User: What surface does this nanobody cover on its target, a Sel1 repeat protein from Snodgrassella?
Target: MSNEKMDTKKSDKFLSTLEAAQKGDADAQFNLGVMYENGEETEQNYAEAYKYYRLAAEQGNIGAQVNLGLFYSEGYEVEQNYEKAAEYYAAAAAQGDAIAQYNLGLLYENGDGVE
Starting nanobody: DVQLVESGGGLVQPGGSLRLSCAYSGSLFRIYGIDWYRQAPGKERELVAGILIPRKKSADSTNYADSVKGRFTISRDSAKNTVYLQMNSLKPEDTAVYYCNAGAYGASGYYEYWGQGTQVTVSS

Modelled complex:
């Protein structure tokens, strides 16, 4: 099965990652989120990055959980929401992630979205 | 993997200025932040300045060692994927190899990456 003409300019890395992500591979979903966020192997697209980070985070991917915390704390593609940011950071922190613990602590120190 | 390339080091007289650059690149990593460290002969590597990269239009979050506050400024140019360390009012005790360090998320977790270093020598 040949790719579409536009897709012949995309890397094999992007296409194989997309296939794995669509089949539910959480690491591939995270990687696709990174590709879209950075404009790596594809045009930058925060909306697609958010979509794939959400899928990966729902499967417990720590990096995706931290990145969604950043999306909500900074308002990337979504309206800023410190309560949601704290929820994502807490999920990653519960898995032992030090960056998530730090960012959650900042929200507590500033009283943003937490009690 | 993340790759870091430092540049801008050199020989400068006391009171002088230098601007270091850290160009970063990598595949499938989300850079969380870039730090500058330095290591003088016979001493341990120490943090000099750090910057959190993910800030969209808000002010970047920066941090400085007490010994360089007011003299050094860390900044970034997101269009060039480069972090700068502007070093003013240089002193002989600033002589060291300066390294940039990136913290980044890949699919399997958080990683730290180091550049090769650039020599800064402050001598009369």
């Amino acid at each position: 099965m040949s790719n579409e003409k536009m897709d012949t300019k995309k890397s094999d890395k992007f296409l194989s990652t997309l296939e794995a992500a669509q089949k539910g591979d959480a690491d591939a979903q995270f990687n696709l989120g990174v590709m879209y966020e950075n404009g790596e192997e594809t045009e930058q697209n925060y909306a697609e990055a958010y979509k794939y980070y959400r899928l990966a985070a729902e499967q417990g991917n720590i990096g995706a959980q931290v990145n969604l915390g950043l999306f909500y704390s900074e308002g990337y593609e979504v309206e800023q929401n410190y309560e949601k940011a704290a929820e994502y950071y807490a999920a990653a922190a519960a898995q032992g992630d030090a960056i998530a613990q730090y960012n959650l602590g900042l929200l507590y120190e500033n009283g943003d979205g937490v009690e | 993997d993340v790759q870091l390339v430092e540049s801008g080091g050199g020989l400068v007289q006391p009171g002088g200025s230098l601007r270091l650059s850290c160009a970063y690149s990598g595949s499938l990593f989300r850079i969380y932040g870039i730090d500058w460290y330095r290591q003088a002969p016979g001493k341990e590597r120490e943090l000099v300045a750090g910057i959190l990269i993910p800030r969209k239009k808000s002010a970047d979050s920066t941090n400085y060692a007490d010994s360089v506050k007011g003299r050094f400024t860390i900044s970034r140019d997101s269009a060039k994927n480069t972090v700068y360390l502007q070093m003013n009012s240089l002193k002989p005790e600033d002589t060291a190899v300066y390294y940039c360090n990136a913290g980044a998320y890949g699919a399997s977790g958080y990683y730290e990456y180091w550049g090769q270093g650039t020599q800064v020598t402050v001598s009369s």

Advisor: It covers a largely helical face, with hydrophobic residues such as V34, M35, V66 and I99 among the acidic E37, E40, E74 and D97. Every structure and binding effect here is computed by a predictive model, not measured. Numbering runs sequentially along each chain, with no antibody scheme. Mutations are always in the binder, and each variant is built on and compared with the incumbent, the best design so far.

User: In CDR1, L28 rests against target K13, N31 and M35, while the backbones of L28 and F29 hydrogen-bond to target E40 and N38 respectively. Is L to T at position 28, with F to L at position 29, likely to strengthen binding?

Advisor: No, it probably weakens it greatly, and no reliable pose emerges. Threonine may be too short and polar to replace leucine, though either mutation could be responsible.

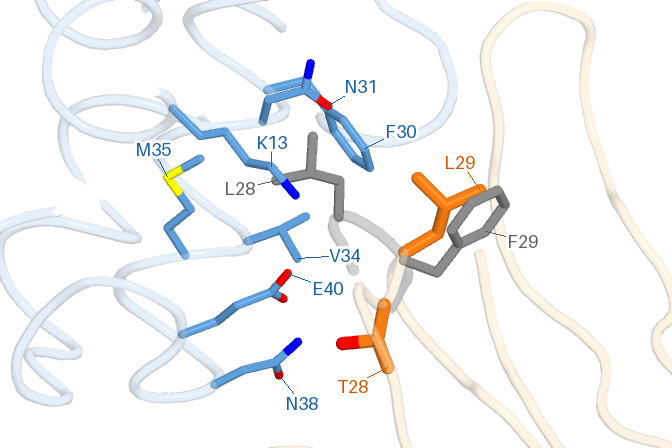
L to T at position 28 and F to L at position 29, overlaid on the earlier pose near target M35 and N38, with old side chains gray, new ones orange and target residues blue. Throughout, dashed lines are the polar contacts of just the one model drawn; some don't hold up in repeat predictions, and the text doesn't count them.

User: Binder R30 forms a salt bridge with target E37, P54 has no steady partner, and K56 leans on target Y76. Any penalty from R to E at position 30, P to I at position 54 and K to R at position 56?

Advisor: Yes, a large predicted penalty, with no dependable placement. Glutamate facing E37 might repel it, but the mutations aren't separated.

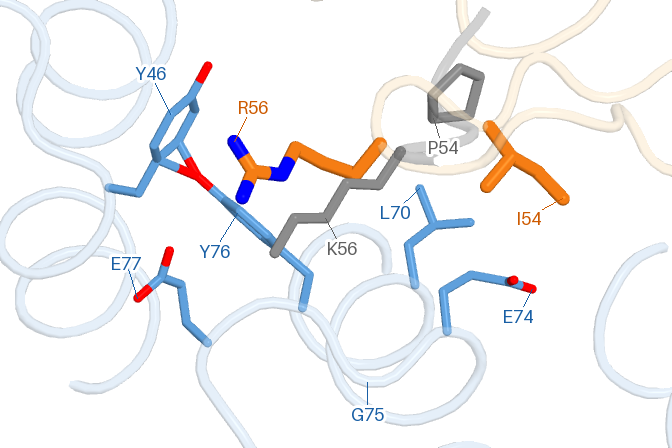
P to I at position 54 and K to R at position 56, near target E74 and Y76.

User: Could L to S at position 28, with G to Y at position 106 in CDR3, weaken the interaction? The leucine sits on target M35, and the glycine grazes target F30.

Advisor: Yes, it likely weakens it severely, leaving the pose uncertain. Serine offers little nonpolar surface, and tyrosine may crowd the interface.

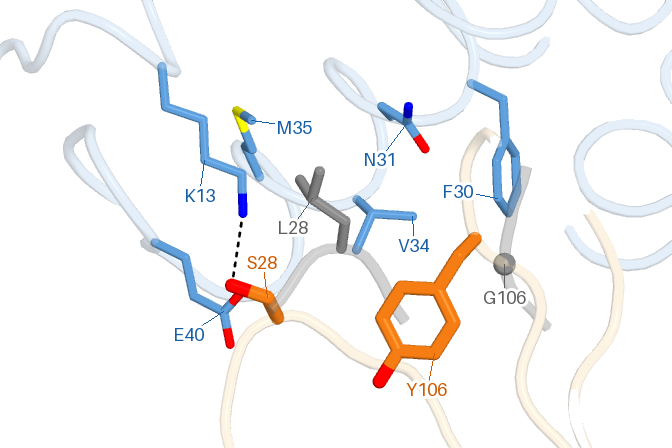
L to S at position 28 and G to Y at position 106, near target F30 and M35.

User: Binder Y105 lies across target G63, V66, D97 and I99, hydrogen-bonding to D97. Briefly, how does Y to R at position 105 change binding, alongside L to S at position 28 and K to R at position 56?

Advisor: It sharply erodes predicted binding, and the model cannot settle on a pose. Losing leucine and tyrosine together plausibly strips two nonpolar anchors.

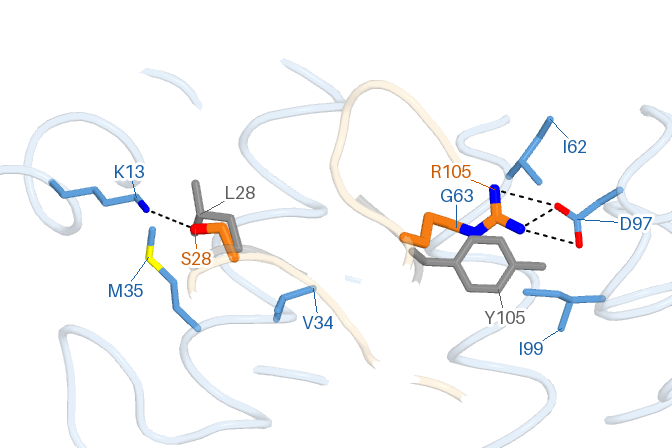
Y to R at position 105 and L to S at position 28, near target M35, D97 and I99.

User: Binder Y32 touches target I99 and hydrogen-bonds to target N103. Does Y to S at position 32, with L to N at position 28 beside target M35, undermine the incumbent?

Advisor: Yes, predicted binding falls steeply, without a credible complex. Both replacements are polar, so lost hydrophobic packing is a reasonable guess.

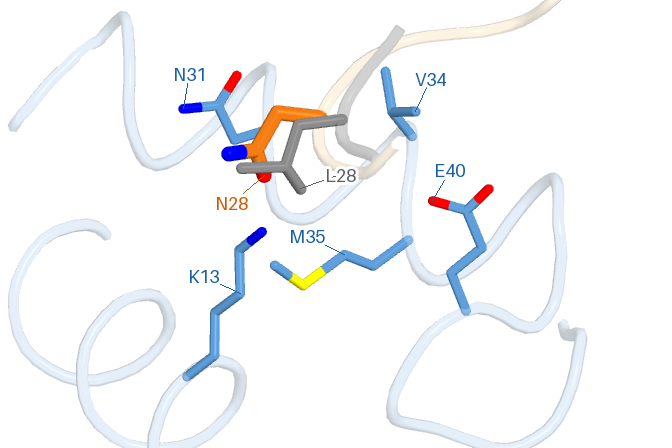
L to N at position 28, near target K13, N31 and M35.

User: Binder A107 nestles against target D27, its backbone hydrogen-bonded to target N61. Is A to S at position 107, with L to I at position 28, an upgrade?

Advisor: No, a major predicted downgrade, with no trustworthy pose. Isoleucine stays hydrophobic, so either leucine's exact shape matters or the added hydroxyl fits poorly.

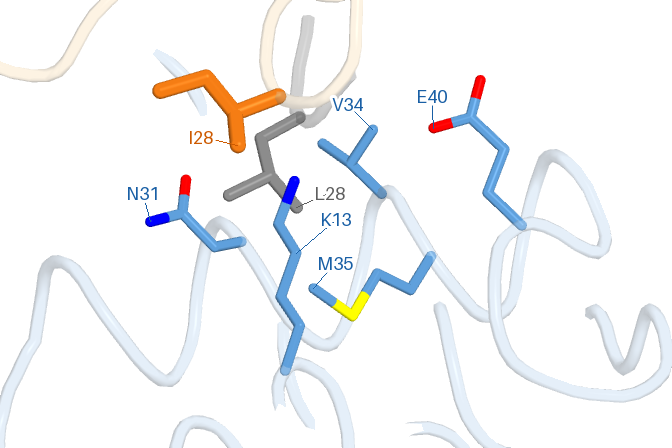
L to I at position 28, near target N31, V34 and M35.

User: Binder Y110 rests on target I99. Is Y to H at position 110, with A to V at position 107 beside target D27, likely to strengthen binding?

Advisor: No, it probably weakens it greatly, and the placement is unresolved. Branched valine may not fit where alanine does, though histidine's share is unknown.

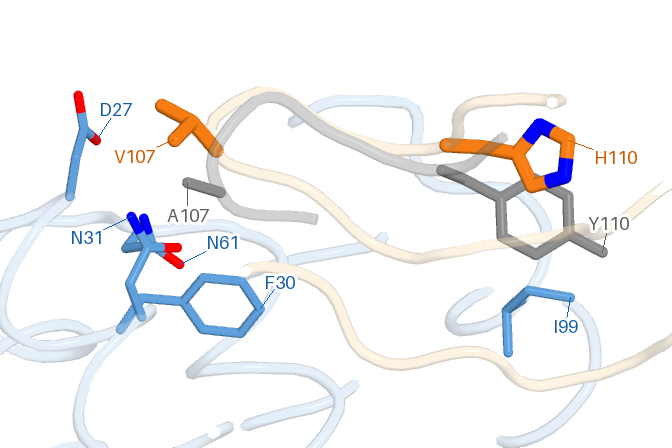
A to V at position 107 and Y to H at position 110, near target D27, N61 and I99.

User: In CDR2, R55 makes a salt bridge with target E74 and a backbone hydrogen bond to target Y76. Any penalty from R to W at position 55, L to T at position 28 and Y to H at position 110?

Advisor: Yes, a heavy one is predicted, with no convincing pose. Tryptophan cannot form that salt bridge, but both companion mutations also appear in earlier losing variants.

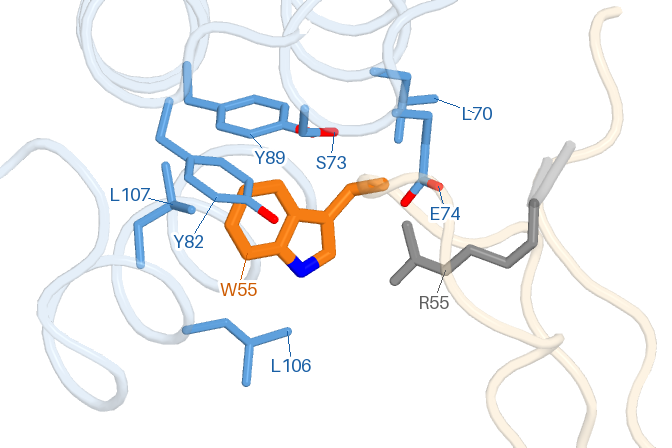
R to W at position 55, overlaid on the earlier pose near target L70 and E74.

User: Could R to I at position 30, Y to M at position 32 and Y to E at position 111 weaken the interaction? The arginine pairs with target E37, Y32 meets target I99 and N103, and Y111 has no steady contact.

Advisor: Unlikely; it should strengthen it, and this variant becomes the incumbent. Binder I30 packs against target V34 and E37, M32 brushes target L70, and E111 stays unengaged. Binder R55 and K56 also reach target Y46. Nonpolar packing may outweigh the lost salt bridge, though no single mutation can be credited.

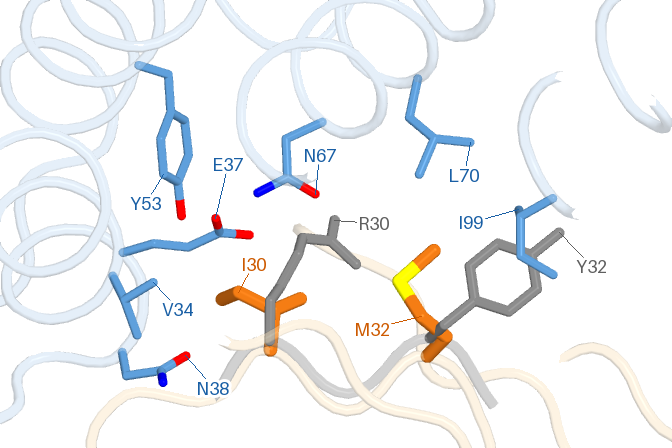
R to I at position 30 and Y to M at position 32, near target V34, E37 and L70.

User: How do M to W at position 32, A to S at position 107 and Y to K at position 110 change binding? The old residues touch target L70, D27 and I99 respectively, the first only lightly.

Advisor: They strongly erode predicted binding, leaving no reliable pose. Tryptophan may be too bulky, and serine at 107 again accompanies a loss.

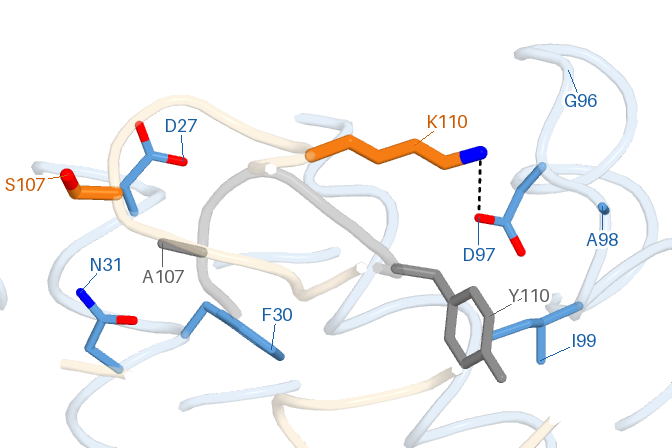
A to S at position 107 and Y to K at position 110, near target D27 and I99.

User: Binder S27 hydrogen-bonds to target K13 and E40, and Y105 to target D97. Does S to Y at position 27, with Y to E at position 105, undermine the incumbent?

Advisor: Yes, predicted binding is weaker. Binder Y27 lies against target E40 and E41, hydrogen-bonding to E41, while L28 loses target K13. Binder E105 keeps target G63 and V66 but loses I99 and brings its negative charge near D97, a probable cost.

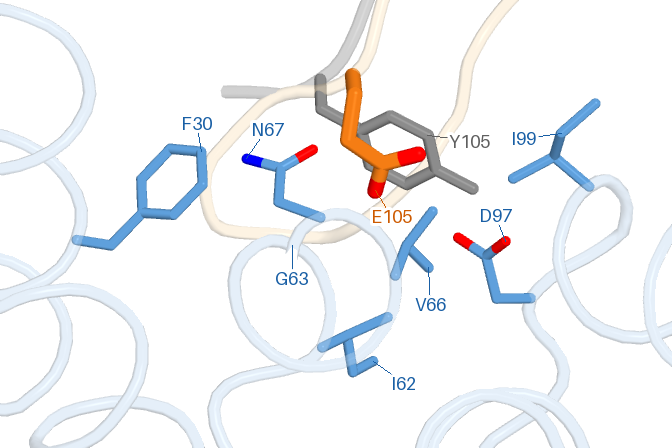
Y to E at position 105, near target G63, V66 and D97.

User: Are L to R at position 28, Y to Q at position 105 and Y to V at position 110 an upgrade? The leucine covers target M35, and both tyrosines touch target I99.

Advisor: No, a steep predicted downgrade, with the pose in doubt. Arginine may clash with target K13's positive charge, and glutamine lacks tyrosine's flat packing surface.

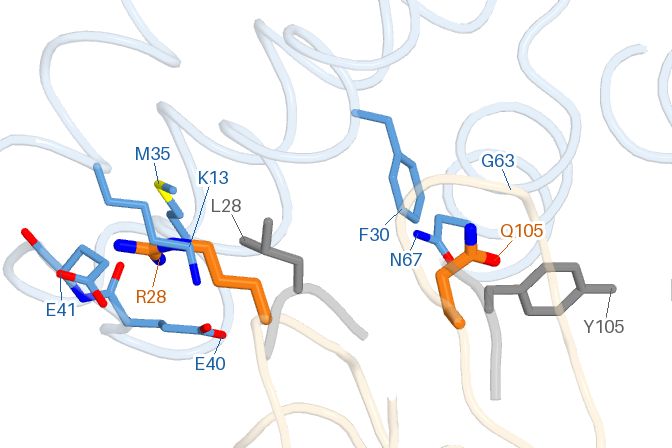
L to R at position 28 and Y to Q at position 105, overlaid on the earlier pose near target K13, M35 and G63.

User: Is P to K at position 54, with G to M at position 106, likely to strengthen binding? The proline has no steady partner, and the glycine skims target F30.

Advisor: Yes, likely, making this the incumbent. Binder K54 lies against target E74, a plausible charge match, while M106 still only skims F30. Binder I30 trades target E37 for F30, Y53 and N67, suggesting a snugger seat, although backbone hydrogen bonds to target N38 and Y46 disappear.

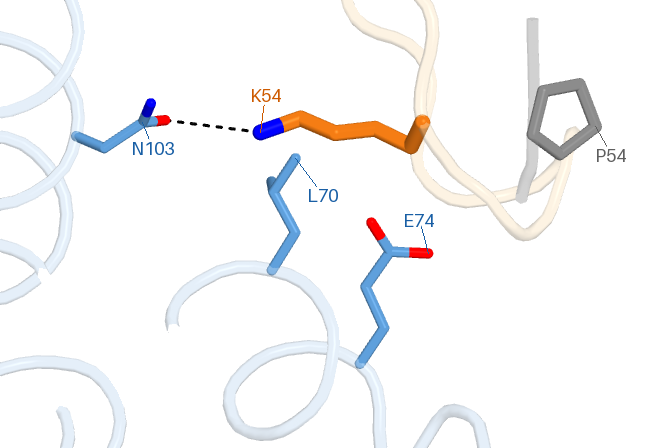
P to K at position 54, near target L70, E74 and N103.

User: Any penalty from Y to W at position 105, A to G at position 107 and Y to F at position 110? Both tyrosines touch target I99, Y105 bonds to target D97, and A107 meets target D27 and F30.

Advisor: Yes, a large computed penalty, with no dependable complex. Tryptophan lacks the hydroxyl that may hold D97, and glycine could loosen the loop.

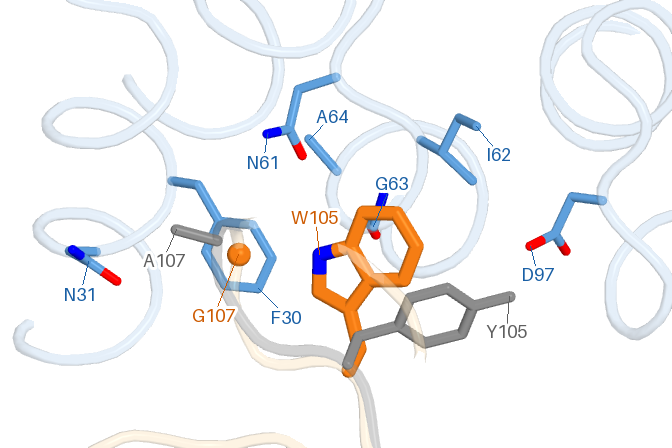
Y to W at position 105 and A to G at position 107, overlaid on the earlier pose near target F30, N61 and D97.

User: Binder L52 grazes target Y102, and K54 touches target E74. Could L to A at position 52, with K to P at position 54, weaken the interaction?

Advisor: Yes, it likely weakens it. Neither new residue holds a contact, and binder I30 loses target F30, Y53 and N67. Those contacts arrive and leave with K54, hinting that lysine helps seat CDR1.

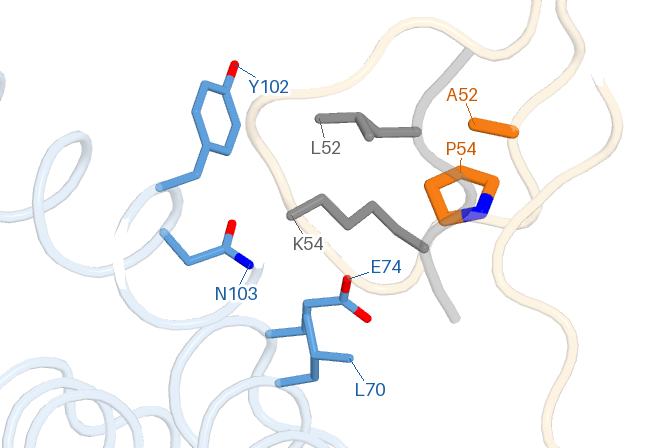
L to A at position 52 and K to P at position 54, near target E74 and Y102.

User: How does L to A at position 52 change binding when paired with Y to P at position 110? The leucine grazes target Y102, and the tyrosine rests on target I99.

Advisor: It boosts predicted binding, and the incumbent now carries both. Binder A52 has no steady contact and P110 just brushes target D97, so their own contacts don't explain it. Elsewhere, binder L28, R55 and K56 gain packing on target V34, L70 and Y76 respectively, perhaps because the loops settle differently.

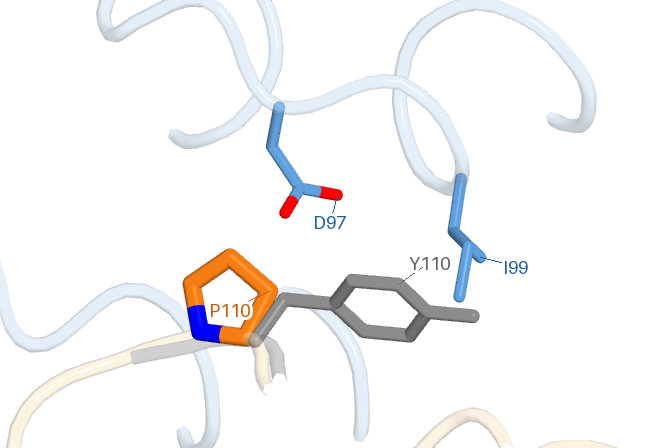
Y to P at position 110, near target D97 and I99.

User: Does Y to W at position 105, with A to P at position 107, undermine the incumbent? The tyrosine spans target I62, G63, V66, D97 and I99, and the alanine's backbone bonds to target N61.

Advisor: Yes, predicted binding drops sharply, and no pose is credible. Proline has no backbone NH to donate, and tryptophan may overfill tyrosine's site.

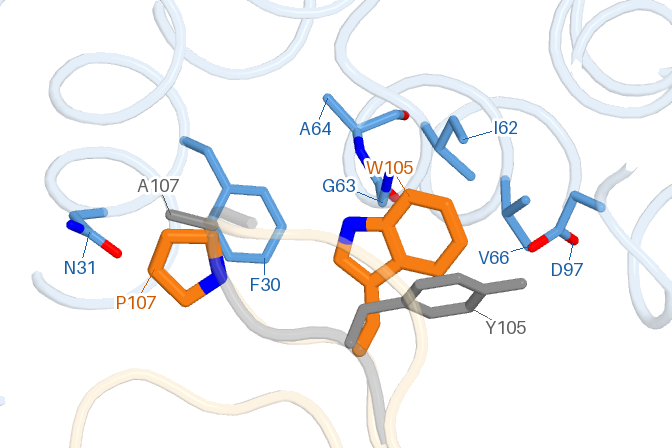
Y to W at position 105 and A to P at position 107, overlaid on the earlier pose near target F30, G63 and D97.

User: Binder I30 sits among target F30, V34, Y53 and N67, and M106 skims that phenylalanine. Is I to E at position 30, with M to V at position 106, an upgrade?

Advisor: No, a large predicted downgrade. Binder E30 keeps target V34 and hydrogen-bonds to Y53, but approaches the like-charged E37. With V106 still only skimming target F30, repulsion and lost packing at position 30 seem the likelier causes.

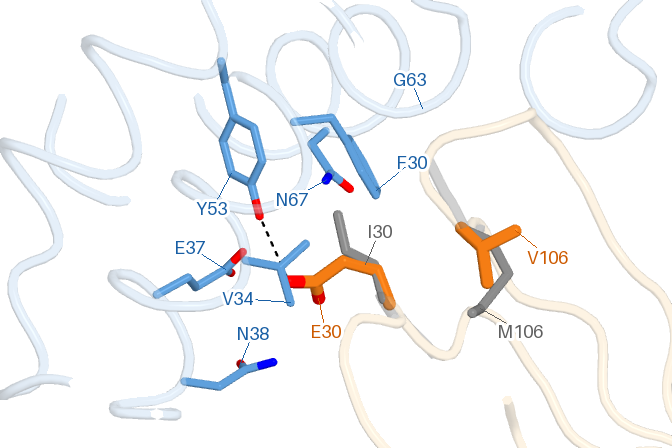
I to E at position 30 and M to V at position 106, near target F30, E37 and Y53.

User: Binder L28 covers target K13, N31, V34 and M35. Is L to D at position 28, with M to G at position 106 beside target F30, likely to strengthen binding?

Advisor: No, it probably weakens it greatly, with no reliable placement. Earlier incumbents tolerate glycine at 106, so suspicion falls on putting a charge against a partly nonpolar patch.

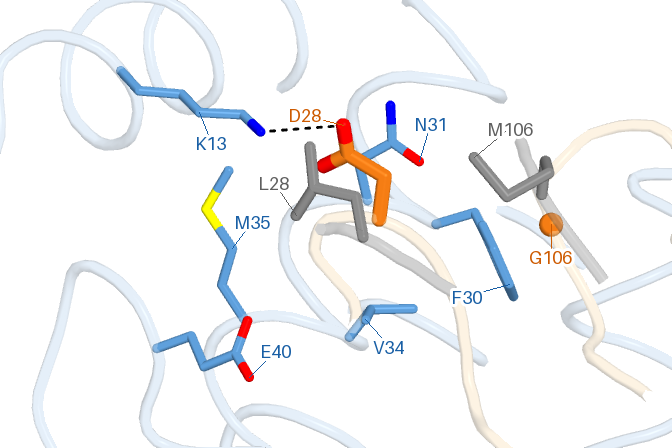
L to D at position 28 and M to G at position 106, near target F30, V34 and M35.

User: Which design comes out best?

Advisor: The incumbent carrying I30, M32, A52, K54, M106, P110 and E111. Its predicted binding is far better than the starting design's, and its modelled interface is confident.
Final nanobody: DVQLVESGGGLVQPGGSLRLSCAYSGSLFIIMGIDWYRQAPGKERELVAGIAIKRKKSADSTNYADSVKGRFTISRDSAKNTVYLQMNSLKPEDTAVYYCNAGAYMASGPEEYWGQGTQVTVSS

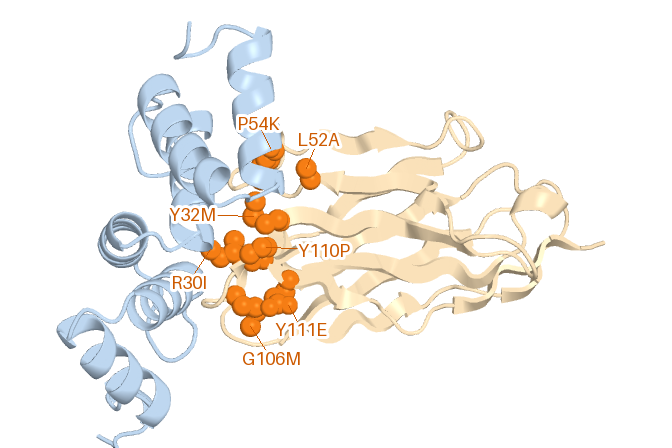
The whole final complex, with the target pale blue, the binder pale orange and side chains that differ from the start as orange spheres.

User: What does this target want from a binder?

Advisor: The predictions favor nonpolar side chains in CDR1: L28 on target V34 and M35, I30 among target F30, V34 and Y53, and M32 on target L70 and I99. Beside them, binder S27 hydrogen-bonds to target K13 and E40.

In CDR2 they favor long, basic residues. In the final model, binder K54 hydrogen-bonds to target N103, R55 forms a salt bridge with target E37 and packs against L70 and F71, and K56 engages target E74 and Y76. In CDR3 they favor tyrosine at 105, packing and hydrogen-bonding to target D97, and a small alanine at 107, its backbone bonded to target N61.

They argue against acidic residues at binder positions 30 and 105, and against replacing L28, Y105 or A107. Every variant altering one of those three is predicted to bind worse, though each also carries other mutations, so individual blame remains an inference.